Q: The target is ribulose-phosphate 3-epimerase from Candidatus Komeilibacteria.

Target sequence: MTYVVPTILVKNEHEFRRRVAAIGTYFNRAQIDVLDNTFVPAESFRDVRAIEYIRGDLQYEIDLMTRIDGYDLAQWNKPWVDKIIIHVEATAQADAVLKQIRAWGKRAFLSVNPDTSFTAMERYLPNADGVLFMTVKPGRSGNLFQPQVLDAIQAFRKKHPTVEIEVDGGVTLETMQSLLSVGVNGFAVGSFLDNEKMEEHALELVAAIEQFEQKNQQRKR

Starting minibinder: MTRKELEKVHKRFVLKRIAPEFGLDPDDDPDDFDPDDLPPEERERFFARLKRESPLLERLFQR

Folding the sequences together gives this model.
């Protein structure tokens, strides 16, 4: 149940093609980060018609860092998308949006930013398939990992033992160890998997997951 | 961790999660496992199964 998903946060089609090719060499999944200057002051390449042509054979999750009220969510209802993430800070209608995503047969995730208490999303959990904790401020590459989010995740895991937890931001080999120990299931990884050492880093991250799972199996015996 | 040590960790993962589907013992030594020892039809099915799990794993076992 523990997984790594490389992220795509790019400004144009050329960069999107390059990331898809690099990701497809080592992974079967990617997360598209969608920024349209309505939630955070940044924009990303997000042309769904173009993406349909250049997406390769990957399965996709979509992280909508966008104001959802009035947004054309249905453009992402594609056979190649199996998960859609919305941000609790970006809508007054989280229940309705989560229900719509699930009605399309997609997994619906609800995200919280580092400065937002996870209590803001708790009433929506019955309509969510999981949660995402941002571990950095959204919208900028290179934002610092916020260590206080570890305490928030640990408290959330204690209160909600079975909910799937994904994280996004500042994932490295070192931060992954801390995140695993507080009960994280999924890792959206940007810059650590977007450089000339991508293969080495992918090997290291997946090995860390295996070693963590083996240690937990030995403890349960 | 050296490249060889990382590869052994991944081979152990393959033996643990995938090898039983092919009648292999998940507790075997990963250094003793060679997919080229499988019959050709089973070897082809094994690599297809690895790629479904992760292209990273498929690449580790390719020559």
């Amino acid at each position: 149940m523990t997984y790594v998903v490389p992220t795509i946060l790019v400004k144009n089609e050329h960069e999107f093609r390059r990331r898809v090719a690099a990701i497809g060499t080592y992974f079967n999944r990617a997360q598209i980060d969608v920024l349209d200057n309505t939630f955070v002051p940044a924009e990303s390449f997000r042309d769904v018609r173009a993406i349909e042509y250049i997406r390769g054979d990957l399965q996709y999750e979509i992280d909508l860092m966008t104001r959802i009220d009035g947004y054309d969510l249905a453009q992402w209802n594609k056979p190649w998308v199996d998960k859609i993430i919305i941000h609790v800070e970006a809508t007054a209608q989280a229940d309705a949006v989560l229900k719509q995503i699930r009605a399309w047969g997609k997994r619906a995730f609800l995200s919280v930013n580092p400065d937002t208490s996870f209590t803001a999303m708790e009433r929506y959990l019955p309509n969510a398939d999981g949660v995402l904790f941002m571990t950095v401020k959204p919208g900028r590459s290179g934002n610092l990992f916020q260590p206080q989010v570890l305490d928030a995740i640990q408290a959330f895991r204690k209160k909600h033992p079975t909910v799937e937890i994904e994280v996004d931001g500042g994932v490295t080999l070192e931060t992954m160890q801390s995140l695993l120990s507080v009960g994280v299931n999924g890792f959206a990884v940007g810059s650590f998997l977007d450089n000339e050492k991508m293969e080495e880093h992918a090997l290291e991250l997946v090995a860390a997951i295996e070693q963590f799972e083996q240690k937990n199996q030995q403890r349960k015996r | 961790m050296t490249r060889k040590e990382l590869e052994k960790v991944h081979k152990r993962f393959v033996l643990k999660r995938i090898a039983p589907e092919f009648g292999l013992d998940p507790d075997d030594d990963p250094d003793d496992f060679d997919p080229d020892d499988l019959p050709p039809e089973e070897r082809e099915r094994f690599f297809a199964r690895l790629k479904r799990e992760s292209p990273l794993l498929e690449r580790l076992f390719q020559r």

All structures and binding outcomes here are computational estimates, not measurements.

If I introduce P55S into the binder, does binding go down?

A: Yes, predicted binding drops. P55, in helix 3, rests against target Y26, F27 and N28, and with serine the binder cannot be placed reliably. Proline's ring may supply both packing surface and backbone rigidity. The starting design remains the running best.

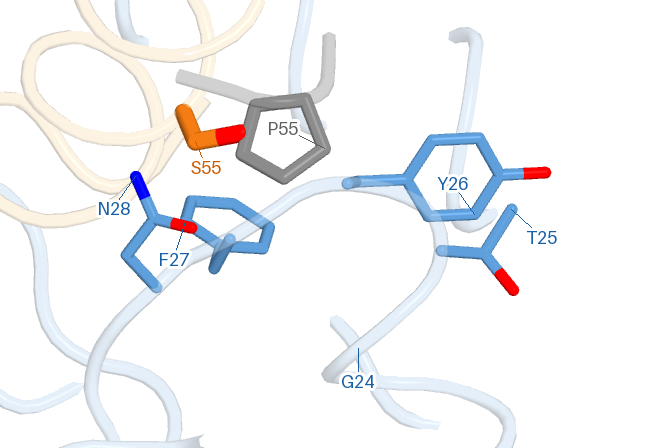
P55S on the earlier pose beside target G24 to N28, with the old side chain gray, the new one orange and target residues blue. Only one of the repeated predictions is pictured each time, with dashes for its possible hydrogen bonds; the description keeps to bonds found in a majority of the models.

Q: Do V9I, R17K, R52Y and E53R together compromise binding relative to the running best?

A: Yes, severely in the prediction, so they are discarded. Beforehand, V9 in helix 1 meets target A207, R17 grazes target E210 and E213, and R52 and E53 in helix 2 adjoin target N28. The candidate has no dependable pose, and no single substitution can be blamed.

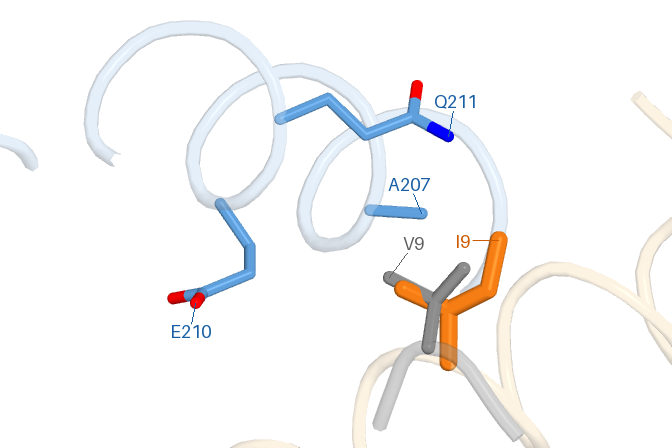
V9I on the earlier pose, near target A207, E210 and Q211.

Q: How does E53N look for binding?

A: Poor; predicted binding deteriorates sharply, and E53 stays. It only brushes target N28, so its contacts don't explain why asparagine leaves the docking uncertain. Asparagine's weaker helix preference might unsettle the end of helix 2.

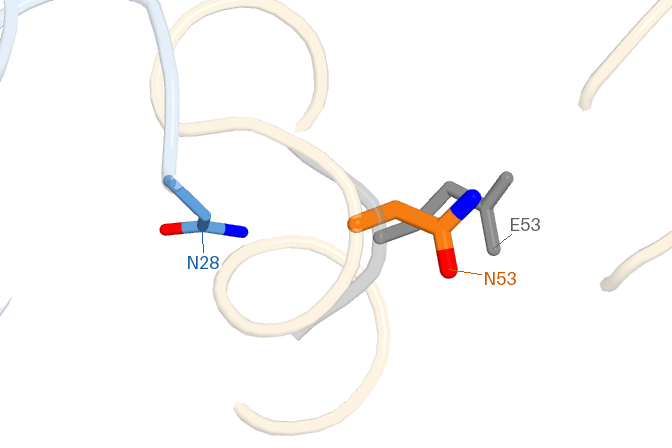
E53N on the earlier pose, beside target N28.

Q: Evaluate the effect of K16E on affinity for the target.

A: Predicted affinity increases greatly, making this the running best. K16 in helix 1 hydrogen-bonds to target Q217, whereas glutamate just skims target Q214. Binder L6 gains target A207, and binder H10 leaves target L203 and A207 to pack against and hydrogen-bond with E210. The charge reversal may help by reseating the helix.

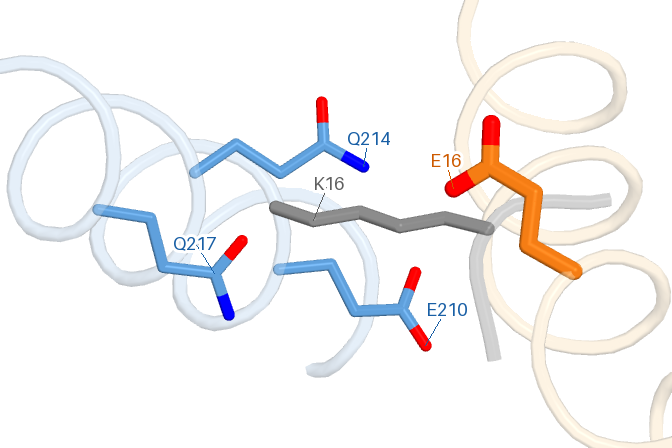
K16E with target E210, Q214 and Q217.

Q: So if I add E7F, H10F, L56E and E58Y, does binding go down?

A: Yes, modelled binding plunges, no clear pose emerges, and none is kept. E7 and E58 have little target contact to lose, but phenylalanine cannot reproduce H10's hydrogen bond to target E210. In helix 3, L56E puts a charge where leucine nestles against target Y26, A202 and L203. Either change could contribute.

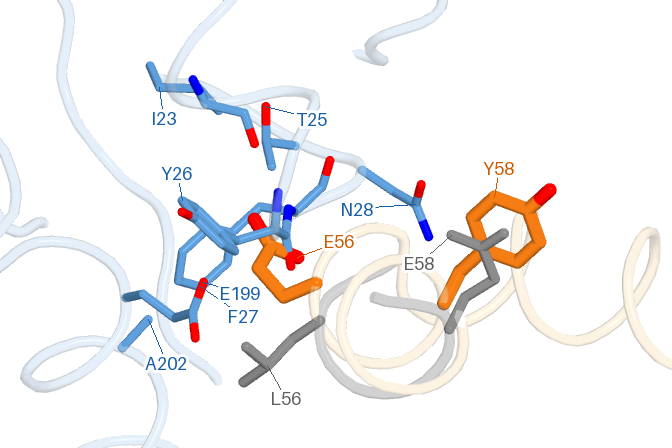
L56E and E58Y on the earlier pose, near target T25 to N28, E199 and A202.

Q: Does R3K with L60I compromise binding?

A: Yes, the computed loss is large, and both are dropped. K3 in helix 1 retains arginine's salt bridge to target E199 and contact with L203, while I60 in helix 3 meets target L203 more fully than leucine. Elsewhere, binder H10 regains target L203 and A207, but binder L6 loses A207 and binder R63 loses its salt bridge to E199. Those indirect losses may matter.

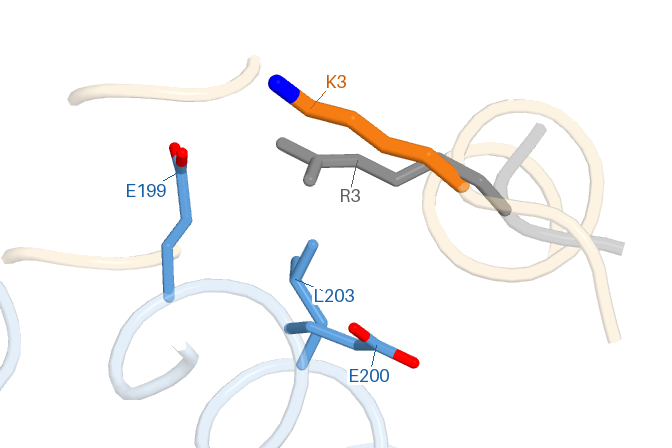
R3K with target E199, E200 and L203.

Q: How do L6M and R52T look?

A: Very poor; expected binding falls far, so neither stays. L6 in helix 1 lies against target L203, E204 and A207, and R52's backbone hydrogen-bonds to target N28. The candidate has no trustworthy placement. Flexible methionine might pack differently, or branched threonine might distort helix 2.

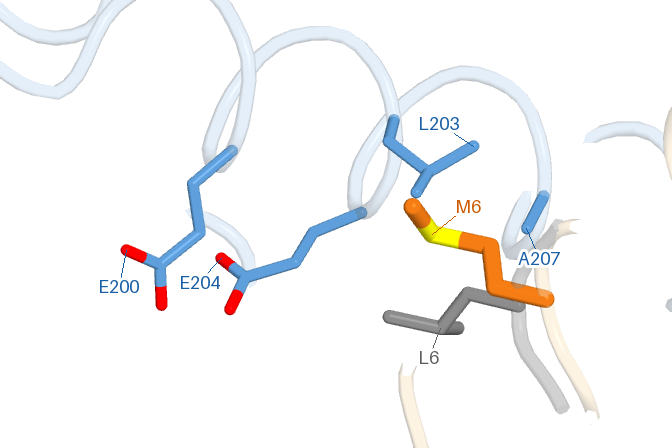
L6M on the earlier pose, near target E200, L203, E204 and A207.

Q: Evaluate the effect of V9I and H10V on affinity.

A: Predicted affinity increases, and both join the running best. In helix 1, H10 contacts target V206 and E210, whereas V10 sits against target L203 and A207, a nonpolar patch that plausibly suits valine. I9 touches target A207 and Q211 more lightly than V9, and binder L6 loses A207. The credit belongs to the pair.

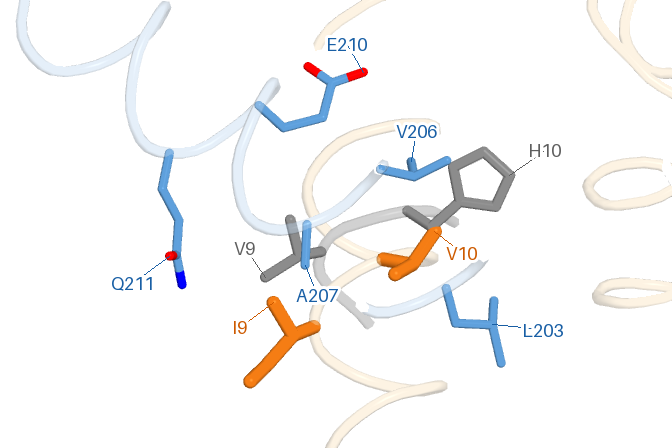
H10V and V9I with target L203, V206, A207, E210 and Q211.

Q: If I introduce L6A, does binding go down?

A: No, predicted binding holds about steady, and the running best is unchanged. Alanine still reaches target L203 and E204, suggesting leucine's bulk is dispensable here. Binder E7 picks up packing against target L203 as binder R3 and V10 lose it.

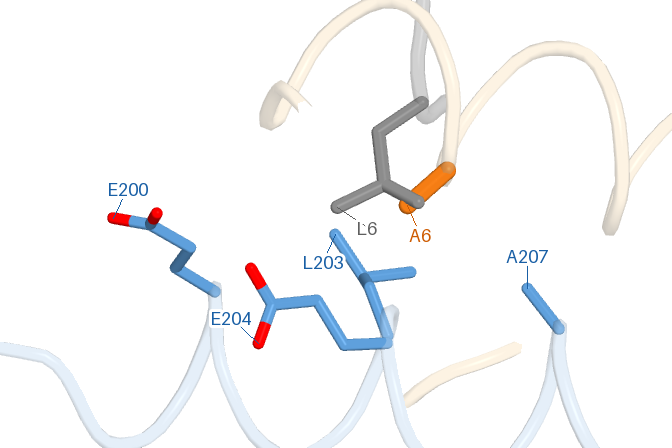
L6A with target E200, L203, E204 and A207.

Q: Do L6M and L56Y compromise binding relative to the running best?

A: Yes, heavily in the prediction, which finds no convincing arrangement, so both are set aside. Tyrosine may be too large for L56's place against target Y26, A202 and L203, though methionine replacing L6 beside target L203 and E204 could also contribute.

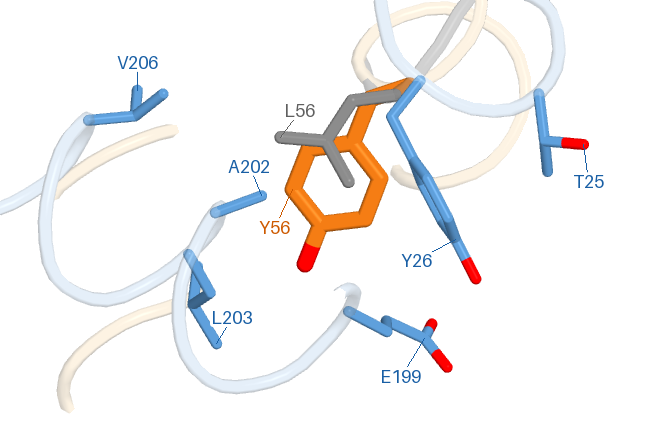
L56Y with target T25, Y26, E199, A202, L203 and V206.

Q: How do E7L, R17F, P55L and R59H look?

A: Poor; modelled binding deteriorates greatly, the pose is unresolved, and none is retained. E7 only grazes target L203, but R17 forms a salt bridge with target E210, and R59 in helix 3 pairs with target E199 while leaning on T25 and Y26. Losing both arginines, along with proline's fit against target Y26 to N28, could be costly.

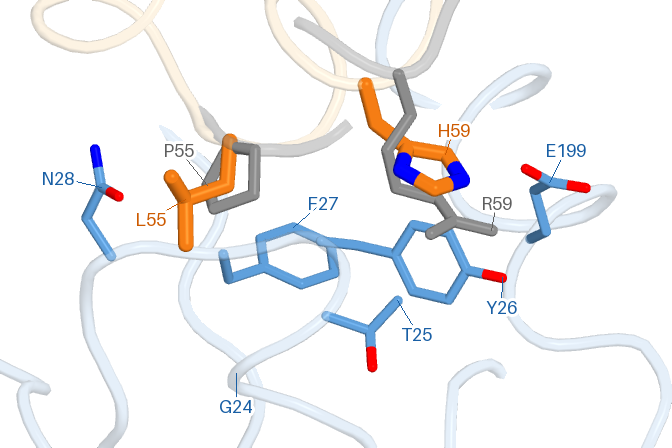
P55L and R59H with target G24 to N28 and E199.

Q: Evaluate the effect of R3Y and R59N on affinity.

A: Computed affinity decreases steeply, so the arginines stay. Both form salt bridges with target E199, which neither replacement can do. The binder adopts a different pose, with Y3 against target M1, T2, I209, E210 and E213, and N59 without a lasting partner. Charge pairing at target E199 may therefore help orient the binder.

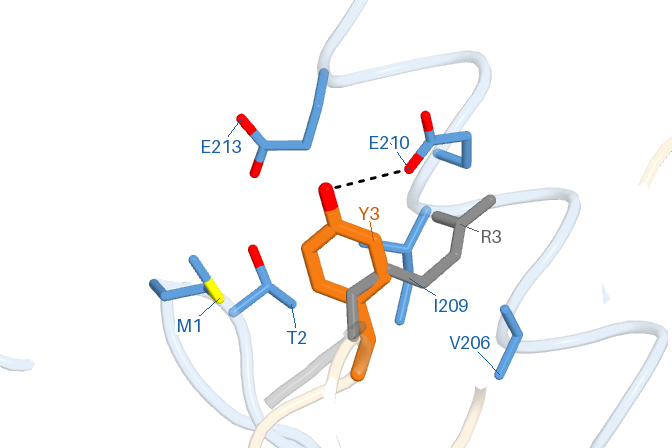
R3Y, with the old binder laid onto the new pose, near target M1, T2, I209, E210 and E213.

Q: So if I introduce L56D, does binding go down?

A: Yes, predicted binding drops a long way, with no reliable docking, and leucine stays. L56 makes a backbone-to-backbone hydrogen bond with target Y26 and fits against Y26, A202 and L203. Short, charged aspartate probably cannot fill that hydrophobic site and is costly to bury.

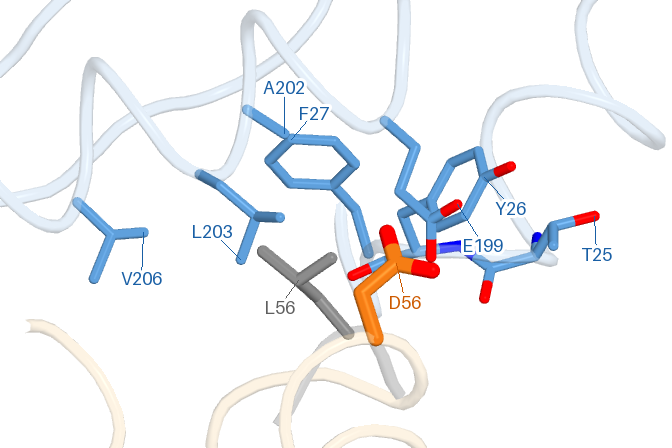
L56D on the earlier pose, near target Y26, A202, L203 and V206.

Q: Does Q62K compromise binding?

A: No, it roughly matches the running best in the prediction and isn't adopted. Neither side chain at this late helix 3 position holds a target contact. Binder R17 gains a salt bridge to target E213, without evident benefit.

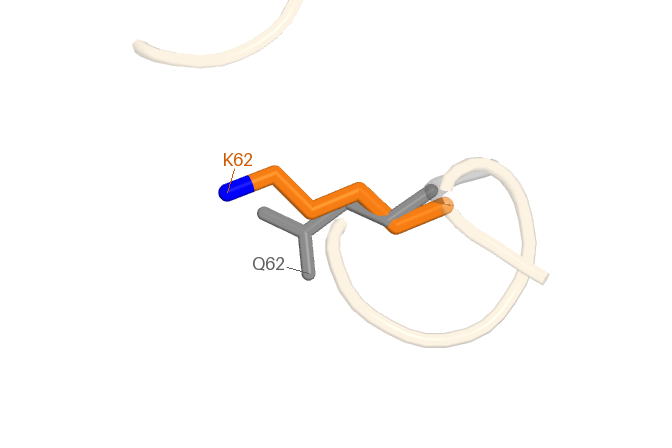
Q62K, with no target residue close enough to draw.

Q: How does E58A look for binding?

A: Unremarkable, with expected binding essentially unchanged, so E58 remains. Neither glutamate nor alanine engages the target steadily, and both suit a helix, which may explain why helix 3 tolerates the swap.

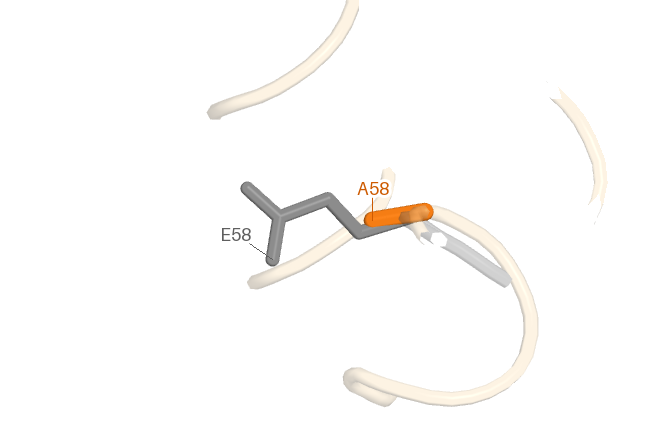
E58A, with no target residue near enough to show.

Q: Evaluate the effect of E7I, F13R, R17E and K51H on affinity.

A: Predicted affinity decreases greatly, and the candidate is dropped. I7 gains packing against target L203, and H51 preserves the backbone hydrogen bond to target N28. However, F13 in helix 1 covers target E210, Q211 and Q214, while R13 keeps only E210. R17E also turns a salt bridge with target E210 into neighbouring negative charges, a plausible but unisolated penalty.

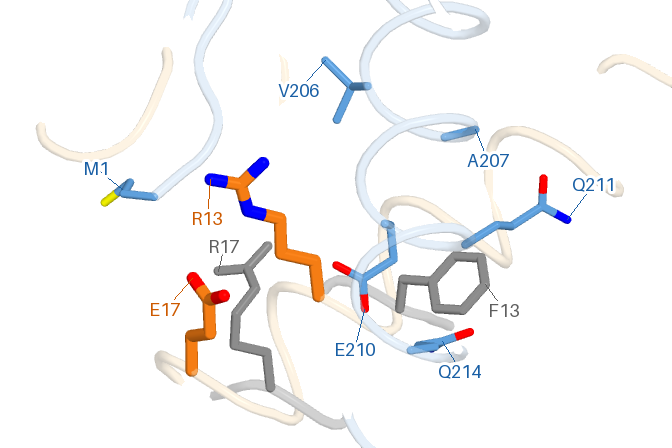
F13R and R17E with target V206, A207, E210, Q211 and Q214.

Q: If I introduce L6K, E7F, R17Q and K51A, does binding go down?

A: Yes, modelled binding falls sharply, with no credible pose, and the running best stands. L6K and E7F bring charge and bulk beside target L203, while R17Q removes the charge pairing with target E210. K51 bonds to target N28 through its backbone, which alanine could in principle retain. Their effects can't be separated.

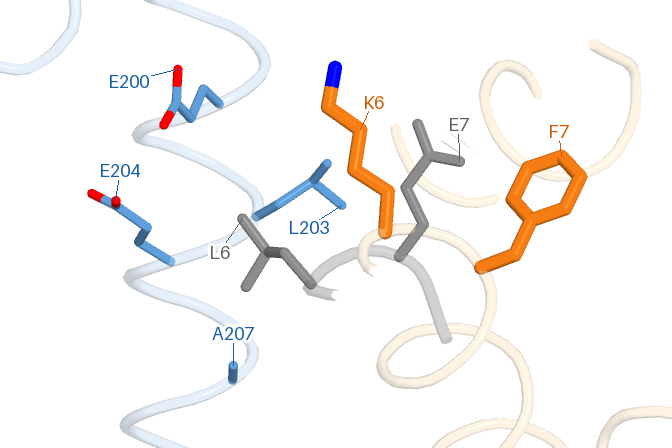
L6K and E7F on the earlier pose, near target E200, L203, E204 and A207.

Q: Do L6A, F13M, P20E and L57F compromise binding?

A: No, they are a predicted improvement, and all are kept. M13 retains target E210 and trades Q211 and Q214 for V206. F57 in helix 3 also reaches target V206, where leucine has no steady contact. A6 still meets target L203 and E204, and position 20 stays off the interface, though replacing proline may steady helix 1. Binder M1, E7 and E53 gain contacts with target A207, L203 and N28 respectively, while binder R3 loses L203. Covering V206 may help, but only L6A has been isolated, and it is about neutral.

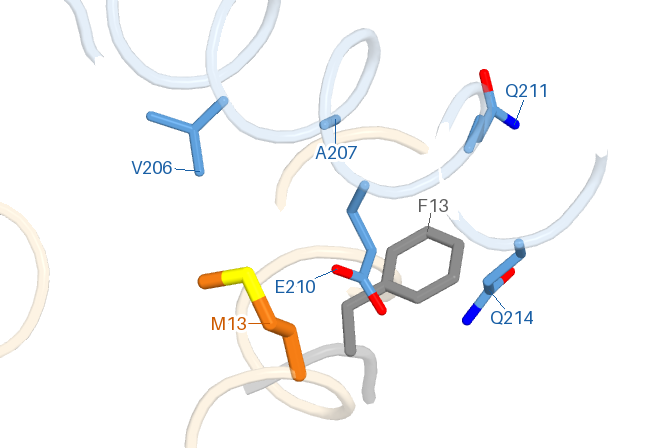
F13M with target V206, A207, E210, Q211 and Q214.

Q: Which design is best overall?

A: The one carrying L6A, V9I, H10V, F13M, K16E, P20E and L57F. It has a confidently modelled interface and far better predicted binding than the start.

Its sequence: MTRKEAEKIVKRMVLERIAEEFGLDPDDDPDDFDPDDLPPEERERFFARLKRESPLFERLFQR

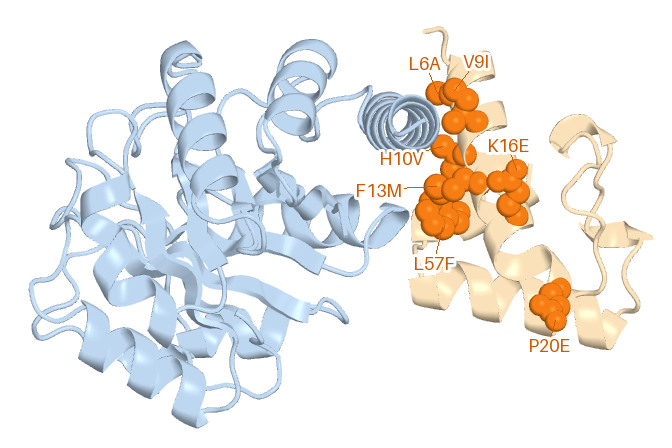
The final complex, with the target pale blue, the binder pale orange and side chains that differ from the start as orange spheres.

Q: What does this target want from a binder?

A: The predictions favor nonpolar cover over target L203, V206 and A207, supplied by binder A6, I9, V10, M13, F57 and L60, with alanine sufficient at position 6. Beside target Y26 to N28, they favor proline at binder position 55 and leucine at 56, with backbone hydrogen bonds from binder residues 51 to 53 to target N28. They also favor positive charge around target E199, from binder R3, R59 and R63.

The clearest substitutions to avoid are P55S, E53N and L56D, each of which lowers predicted binding alone. Replacing binder R3, R17 or R59, or putting tyrosine at position 56, also looks unfavorable, though that evidence comes only from combined substitutions.